# Reshaping a nanobody against an Hpt domain-containing protein

The starting design is a nanobody that rests all three binding loops (CDRs) on a largely helical surface of an Hpt domain-containing protein from unclassified Flavobacteriaceae.

Target sequence: MDTPNLNYIKELSDGDKKFEEKLLSVLKKEFPLELNSFLNNYQKKDYKKSAEDVHKLKHKISILGLVNGYRVATDFENELKLESDSLYESFMQIINQIKLFLKINPL

Starting nanobody: QVQLQESGGGLVQAGGSLRLSCVASGRTYGLLRMVWFRQAPGKERKFVAAIVLGLTKYAESVKGRFTISRDNAKNTVHLQMNSLKPEDTAVYYCHSNDFLRGANYWGKGTQVTVSS

Structure prediction before any mutation:
Amino acid sequence: MDTPNLNYIKELSDGDKKFEEKLLSVLKKEFPLELNSFLNNYQKKDYKKSAEDVHKLKHKISILGLVNGYRVATDFENELKLESDSLYESFMQIINQIKLFLKINPL
Amino acid sequence: QVQLQESGGGLVQAGGSLRLSCVASGRTYGLLRMVWFRQAPGKERKFVAAIVLGLTKYAESVKGRFTISRDNAKNTVHLQMNSLKPEDTAVYYCHSNDFLRGANYWGKGTQVTVSS
């Protein structure tokens, strides 16, 4: 099962706990801003800008170890560039998992 | 597949500066961590600097002298090397890993030689 975790963040940090904490802090700061941007652009049906937002969000999805989630986000980004959105609900399920994970794991 | 190509090495006198570049080509999406390593003759490859989501990390020996930066539009990472010392002499390698594929990518390296 594809579940958010800190394993990749720990790998990227190479044992440096301070760097790990800074990286998690960046995620907690940027993810809500990028999500809000996506929701605003999607509500306006600006699929091109929505795809740009998904592009940023999928890097956060990846760094939280969501391998399948990253694939879904990539496919959704590509759909949006072609003005299709069939993967929206699948994408938002991934987003909601991350929202919960970041809320439970404070700095 | 991803290919990494370093450039900007050369011969410089102590106290001088060089700017290294690493261009990523191929399927470069998902390369979240970009790293510079260096290898002096007869020594193991050693960490120099990394950049992940704009966050930077440096080996203690280069802090304050080297600056790593990334230009995502050009898929390029740079290493600005100031106040160079003879002990900075090494082949400098660009490295990244593909989280999705579990693959590690290395450039072929660029020689930096600092003369006293």

Numbering runs sequentially along each chain, without an antibody numbering scheme. Every structure and binding effect here is predicted by computer, not measured.

The binder's CDR2 lays Val52, Leu53 and Leu55 across a hydrophobic patch around target Phe19 and Leu23. CDR1 and CDR3 share a neighboring surface that includes target Tyr8, Ile63 and Tyr70. Each candidate is compared with the template, meaning the best design so far.

## p.Leu32Phe and p.Leu55Asn

Problem: Binder Leu32 in CDR1 packs against target Tyr8, His59 and Ile63, while Leu55 covers target Phe19, Lys22, Leu23 and Val26. Claim: this candidate is a better predicted binder than the template. Agree or disagree?

Solution: Disagree; it is predicted to bind far worse, and no reliable pose emerges. Phenylalanine may crowd its site, and polar asparagine seems ill suited to a greasy patch, but their effects cannot be separated.

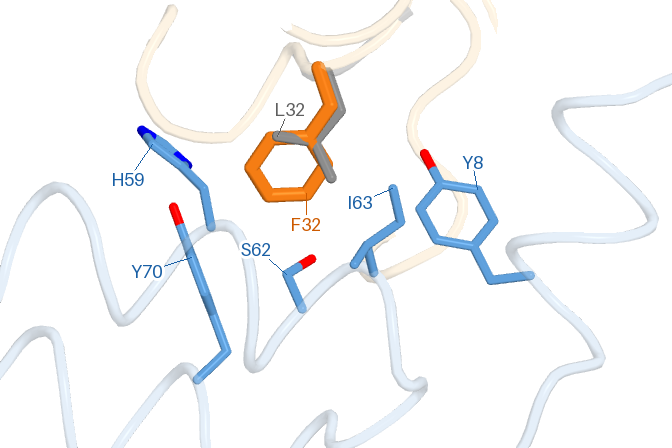
p.Leu32Phe, laid onto the template's pose near target Tyr8, His59 and Ile63, with the old side chain gray, the new one orange and target residues blue. Only one of the repeated predictions is pictured each time, with dashes for its possible hydrogen bonds; some don't hold up in repeat predictions, and the text doesn't count them.

## p.Tyr29Asp and p.Arg33Lys

Problem: In CDR1, Tyr29 leans on target Tyr70 and Arg33 on target Leu12. What do these substitutions do to predicted affinity?

Solution: They raise it, and both enter the template. Asp29 stays against target Tyr70 and adds a backbone hydrogen bond to it. Lys33 still touches target Leu12, hydrogen-bonds to its backbone and forms a salt bridge with target Asp14. These polar links plausibly outweigh binder Val52 losing contact with target Phe19.

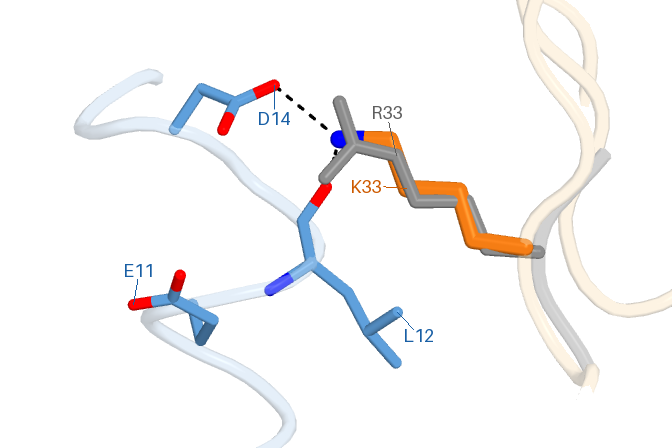
p.Arg33Lys beside target Glu11, Leu12 and Asp14.

## p.Gly54His and p.Leu100Val

Problem: Gly54 in CDR2 has no lasting target contact, and Leu100 in CDR3 rests on target Tyr70. I need a binder at least as good as the template. Does this candidate clear that bar?

Solution: Yes, it is predicted to surpass it, and both substitutions carry forward. His54 packs against target Val26 and hydrogen-bonds to target Glu30, while the smaller Val100 retains the tyrosine contact. Extending the interface may help, though neither substitution is tested alone.

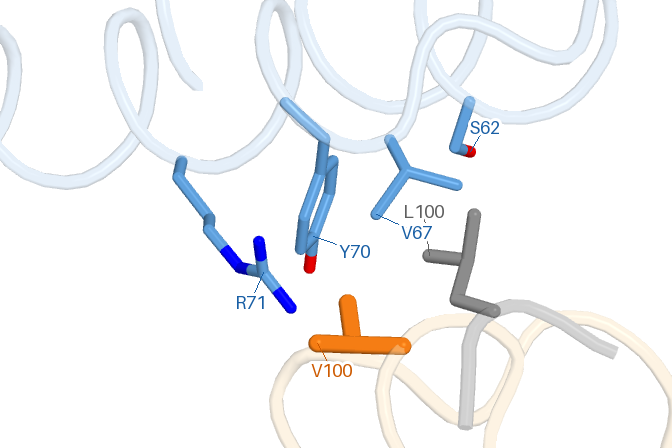
p.Leu100Val near target Val67, Tyr70 and Arg71.

## p.Lys33Gly and p.Phe99Ile

Problem: Binder Lys33 engages target Leu12 and Asp14. Phe99 in CDR3 spans target Tyr8, Ser62, Gly65, Leu66 and Val67. Claim: this candidate outdoes the template. Agree or disagree?

Solution: Disagree; predicted binding is far weaker. Gly33 makes no stable contact, and Ile99 reaches only target Tyr8. Losing a salt bridge and a broad aromatic surface together probably explains the drop.

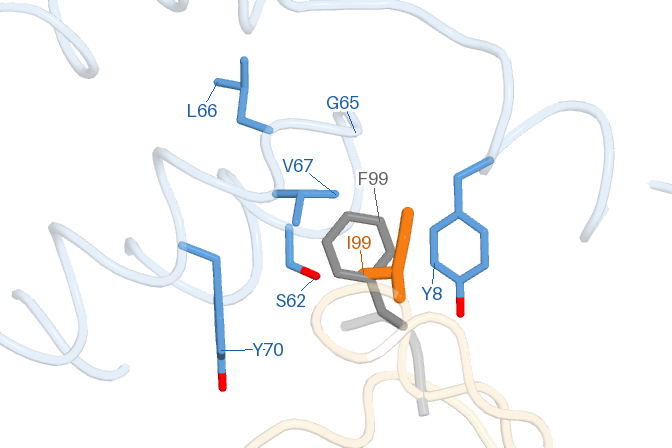
p.Phe99Ile among target Tyr8, Ser62, Gly65, Leu66 and Val67.

## p.Asp29Ala and p.Leu32Asn

Problem: In the current template, Asp29 forms a salt bridge with target Lys58, and Leu32 touches target His59 and Ile63. How do these substitutions affect predicted affinity?

Solution: It holds about steady, so the template stays. Ala29 loses the bridge and only grazes target Tyr70. Asn32, close to leucine in size, hydrogen-bonds to target Tyr8 and Ser62 while still meeting Ile63, which may compensate.

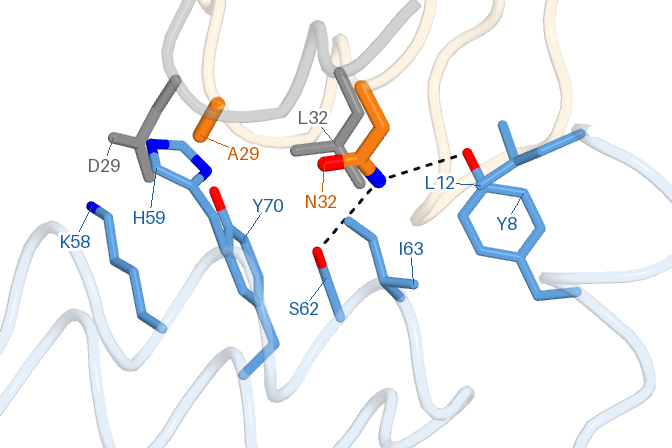
p.Leu32Asn and p.Asp29Ala near target Tyr8, Lys58, Ser62 and Tyr70.

## p.Asp29Tyr and p.Leu32Arg

Problem: Larger side chains replace binder Asp29, the partner of target Lys58, and Leu32, which lies against target His59 and Ile63. Is this candidate at least as good as the template?

Solution: No, it is predicted to fall short. Tyr29 makes a backbone hydrogen bond to target Tyr70 but no salt bridge. Arg32 hydrogen-bonds to target His59 and Tyr70, yet confining its charge in a partly hydrophobic site may cost more than those bonds return.

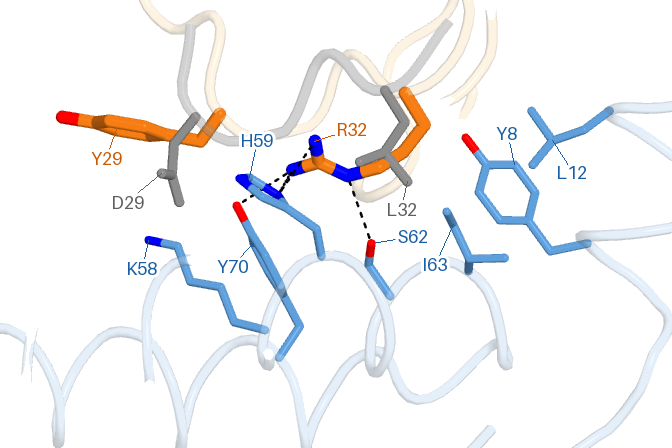
p.Leu32Arg and p.Asp29Tyr near target Lys58, His59, Ile63 and Tyr70.

## p.Asp29Ser, p.Leu32Met and p.Leu55Tyr

Problem: Binder Asp29 pairs with target Lys58, Leu32 meets target His59 and Ile63, and Leu55 covers the target's Phe19 patch. Claim: this candidate binds better than the template. Agree or disagree?

Solution: Disagree; the prediction is far worse, with no trustworthy pose. Contacts therefore cannot explain it, although serine gives up a charge and tyrosine may be too bulky for the patch.

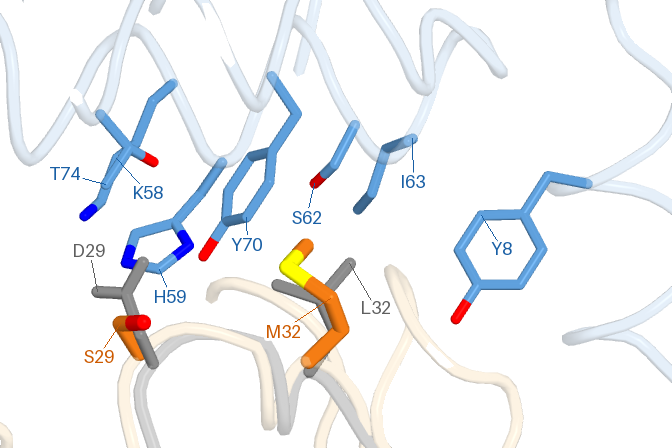
p.Leu32Met and p.Asp29Ser near target Lys58, His59 and Ile63.

## p.Leu32Arg and p.Phe99Tyr

Problem: Binder Leu32 contacts target His59 and Ile63, and Phe99 lies between target Tyr8 and the stretch from Ser62 to Val67. What happens to predicted affinity?

Solution: It falls. Arg32 hydrogen-bonds to target Ser62 and Tyr70, while Tyr99 loses target Ser62 and Leu66. The added hydroxyl may displace the ring, or the two enlarged side chains may compete for room.

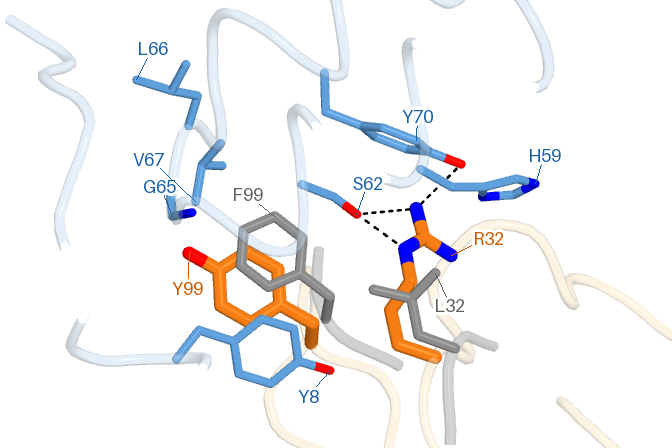
p.Phe99Tyr and p.Leu32Arg around target Tyr8, Ser62, Leu66 and Tyr70.

## p.Leu32Met and p.Leu55Gly

Problem: Binder Leu32 sits against target His59 and Ile63, and Leu55 against target Phe19, Lys22, Leu23 and Val26. Does this candidate at least match the template?

Solution: No, it is expected to bind less well. Met32 additionally reaches target Tyr8 and Leu12, but Gly55 scarcely brushes leucine's former partners. Uncovering that hydrophobic patch is the likelier cost.

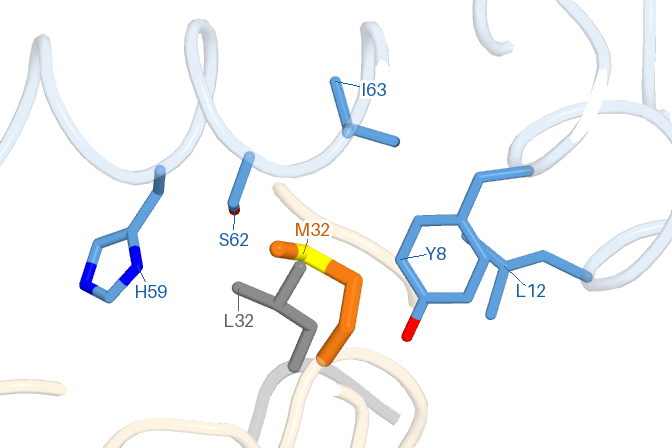
p.Leu32Met among target Tyr8, Leu12, His59 and Ile63.

## p.Leu32Ile, p.Thr56Gly and p.Lys57Arg

Problem: Binder Leu32 touches target His59 and Ile63. In CDR2, Thr56 skims target Phe19, while Lys57 packs against it, bonds to the target's Ser13 backbone and pairs with its Asp16. Claim: this candidate improves on the template. Agree or disagree?

Solution: Agree, it is predicted to bind better, and all three substitutions are kept. Ile32 contacts target Tyr8, Leu12 and Ile63, and Gly56 remains peripheral. Arg57 lies along target Asp14, Asp16 and Phe19, moving its salt bridge to Asp14. Better hydrophobic fit and arginine's broad charged tip may both contribute.

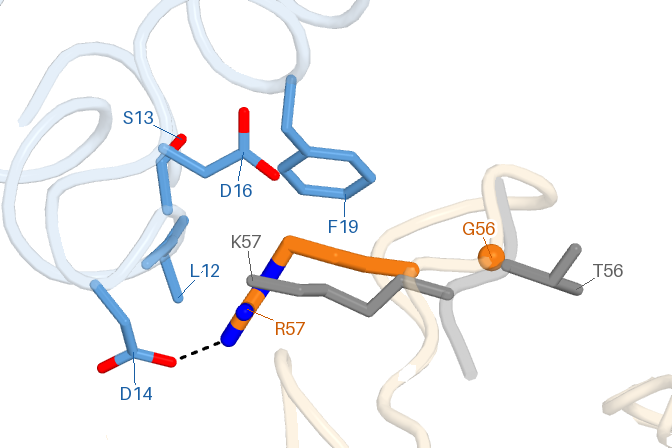
p.Lys57Arg and p.Thr56Gly near target Asp14, Asp16 and Phe19.

## p.Gly30Pro and p.Phe99Asn

Problem: Gly30 in CDR1 just grazes target Tyr70, and Phe99 now packs against target Tyr8, Ser62, Val67 and Tyr70. What do these substitutions do to predicted affinity?

Solution: They lower it. Pro30 meets target His55 and His59, but Asn99 retains only target Tyr8, and binder Asp29 loses its backbone hydrogen bond to target Tyr70. Asparagine probably underfills the site, and rigid proline may reshape CDR1.

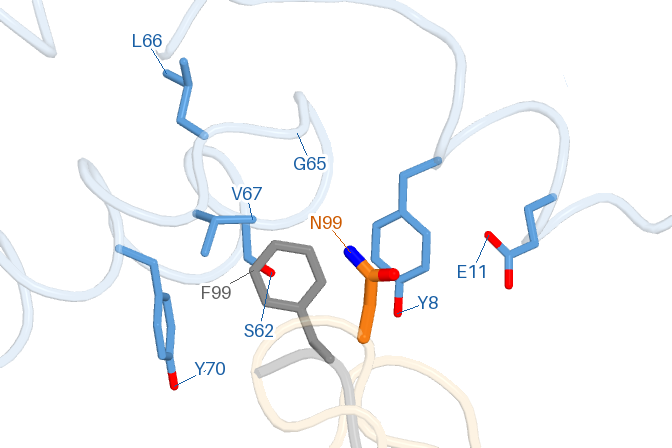
p.Phe99Asn near target Tyr8, Ser62, Val67 and Tyr70.

## p.Asp29Thr, p.His54Tyr and p.Phe99Leu

Problem: Binder Asp29 bonds with target Lys58 and Tyr70, His54 engages target Val26 and Glu30, and Phe99 spans target Tyr8, Ser62, Val67 and Tyr70. Is this candidate at least the template's equal?

Solution: No, it falls far short in the prediction. Tyr54 preserves histidine's contacts, but Thr29 loses aspartate's bonds and Leu99 misses target Val67 and Tyr70. Binder Ile32 also leaves target Tyr8 and Leu12, suggesting that CDR1 and CDR3 loosen together.

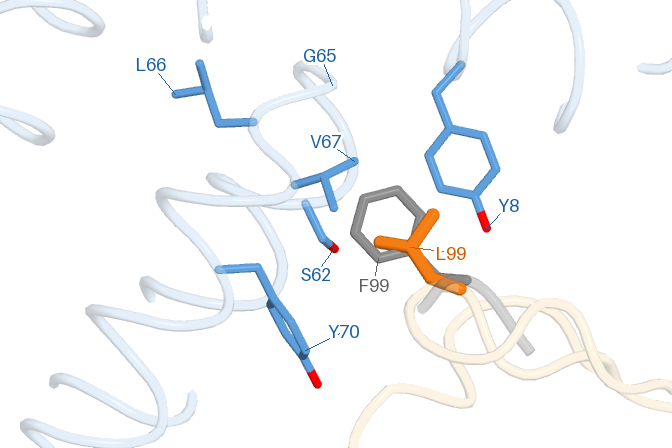
p.Phe99Leu near target Tyr8, Ser62, Val67 and Tyr70.

## p.Val52Ser, p.Leu53Arg and p.Phe99Trp

Problem: Binder Val52 packs against target Leu12, Phe19 and Leu23, Leu53 against target Leu23 and Ile63, and Phe99 between target Tyr8 and Tyr70. Claim: this candidate is the better binder. Agree or disagree?

Solution: Disagree; it is predicted to be far worse, and its placement is uncertain. Polar and charged groups probably suit the hydrophobic patch poorly, and tryptophan may be oversized, but no single cause can be assigned.

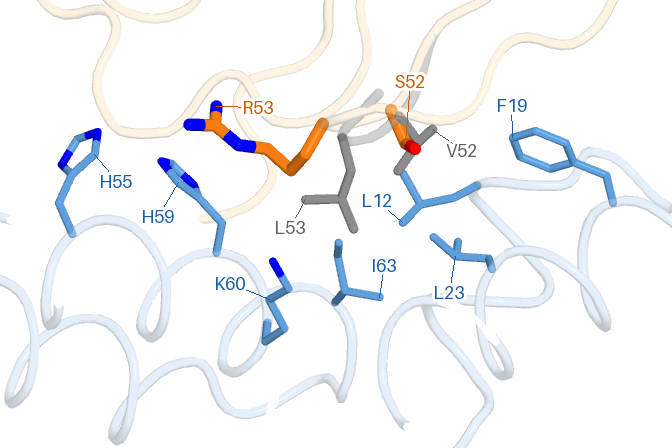
p.Leu53Arg and p.Val52Ser, laid onto the template's pose near target Phe19, Leu23 and Ile63.

## p.Asp29Glu and p.Val52Thr

Problem: Binder Asp29 links to target Lys58 and Tyr70, and Val52 nestles against target Leu12, Phe19 and Leu23. How does predicted affinity respond?

Solution: It drops. The longer Glu29 keeps the salt bridge and a hydrogen bond to target Tyr70, but loses the backbone bond. Thr52 loses target Phe19. Threonine resembles valine in shape, so its hydroxyl may be the liability among these nonpolar neighbors.

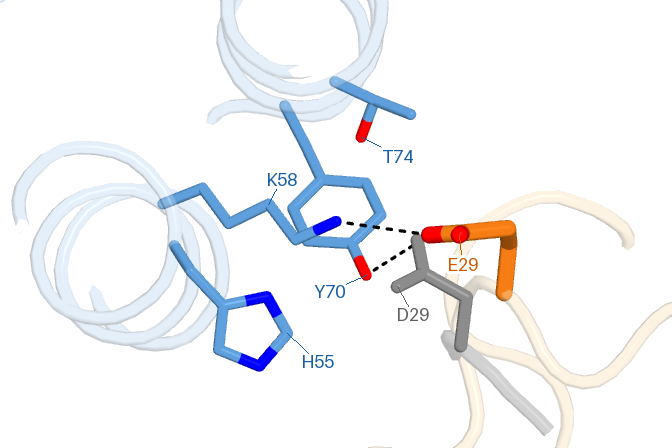
p.Asp29Glu beside target Lys58 and Tyr70.

## p.Val52Ile, p.Leu55Tyr and p.Gly56Ala

Problem: Binder Val52 and Leu55 both pack against target Phe19 and Leu23, while Gly56 only skims Phe19. Does this candidate reach the template's standard?

Solution: No, its predicted binding is far poorer. Tyr55 hydrogen-bonds to target Glu30, but it and Ile52 both lose target Leu23; Ala56 stays marginal. Binder Asp29 also loses its salt bridge, so extra bulk in CDR2 may shift the whole nanobody.

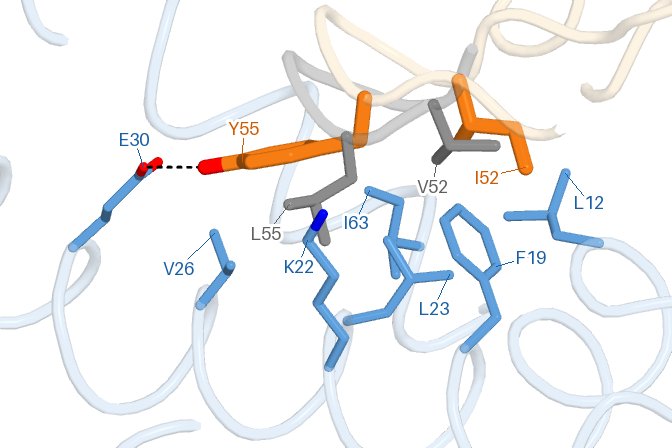
p.Leu55Tyr and p.Val52Ile near target Phe19, Leu23, Val26 and Glu30.

## p.Gly102Arg and p.Ala103Val

Problem: Neither Gly102 nor Ala103 in CDR3 makes a consistent target contact. Claim: this candidate binds better than the template. Agree or disagree?

Solution: Agree, predicted binding improves, and both substitutions join the template. Arg102 forms a salt bridge with target Glu11, while Val103 stays clear of the target. The new charge pair is the likelier contributor, and the gain comes despite binder His54 losing its hydrogen bond to target Glu30.

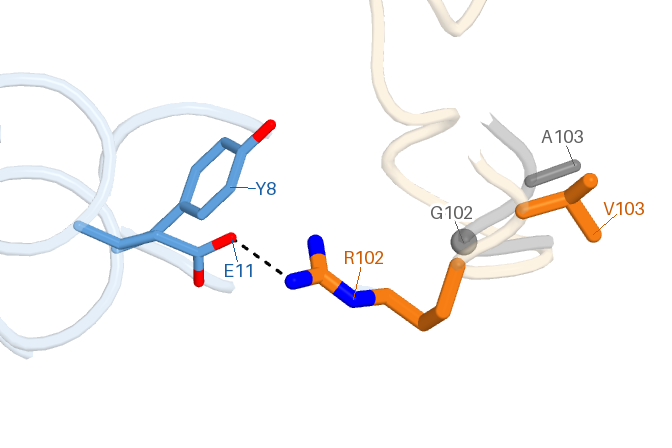
p.Gly102Arg and p.Ala103Val near target Tyr8 and Glu11.

## p.Phe99Ala and p.Arg102Leu

Problem: Binder Phe99 contacts target Tyr8, Ser62, Gly65, Leu66, Val67 and Tyr70, and Arg102 pairs with target Glu11. What do these substitutions do to predicted affinity?

Solution: They lower it. Ala99 touches only target Tyr8, and Leu102 finds no lasting partner. The vacated ring site and the missing salt bridge probably both matter.

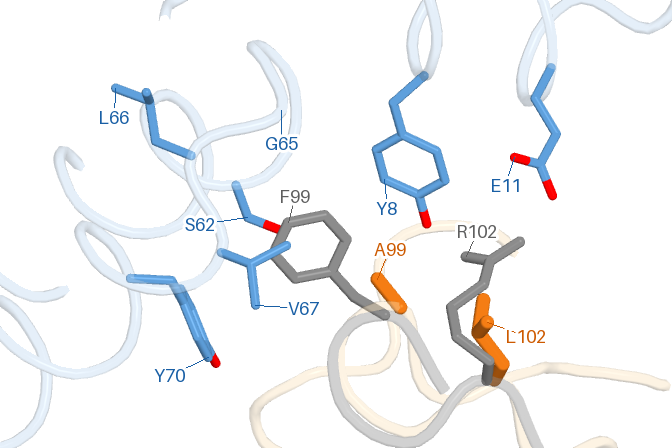
p.Phe99Ala and p.Arg102Leu near target Tyr8, Glu11, Val67 and Tyr70.

## The resulting design

The best design overall is the template completed by p.Gly102Arg and p.Ala103Val. It also carries p.Tyr29Asp, p.Leu32Ile, p.Arg33Lys, p.Gly54His, p.Thr56Gly, p.Lys57Arg and p.Leu100Val. It is predicted to bind far better than the start, with a confidently modelled interface.

Final nanobody: QVQLQESGGGLVQAGGSLRLSCVASGRTDGLIKMVWFRQAPGKERKFVAAIVLHLGRYAESVKGRFTISRDNAKNTVHLQMNSLKPEDTAVYYCHSNDFVRRVNYWGKGTQVTVSS

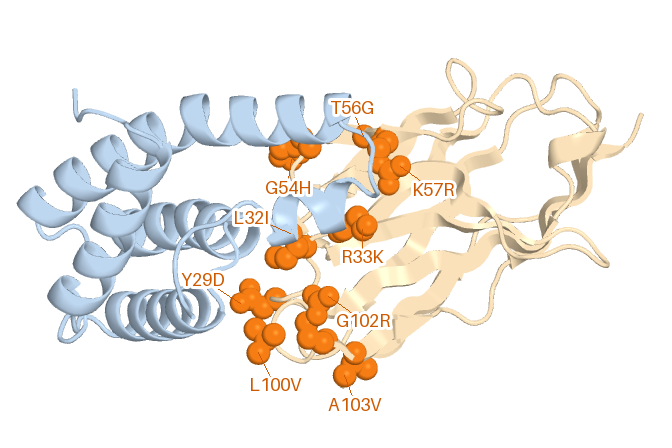
The whole final complex, with the target pale blue, the binder pale orange and side chains that differ from the start as orange spheres.

## What this target wants

The predictions favor a closely fitted hydrophobic center. Binder Val52, Leu53 and Leu55 cover the target's Phe19 and Leu23 patch, and Phe99 spreads between target Tyr8 and Tyr70, with Val100 alongside. Every candidate altering position 52, 53, 55 or 99 fares worse, though always with other substitutions present. Position 32 appears to suit a medium-sized side chain, with isoleucine in the best design and asparagine tolerated in one pairing.

Around that center, the predictions favor complementary charges: binder Lys33 and Arg57 facing target Asp14, Arg102 facing target Glu11, and a short acidic Asp29 facing target Lys58 and Tyr70, although that bridge can apparently be offset elsewhere.

They argue against polar groups or extra bulk in CDR2's hydrophobic cluster, stripping the side chain from position 55, arginine or phenylalanine at 32, and replacing the plain aromatic ring at 99.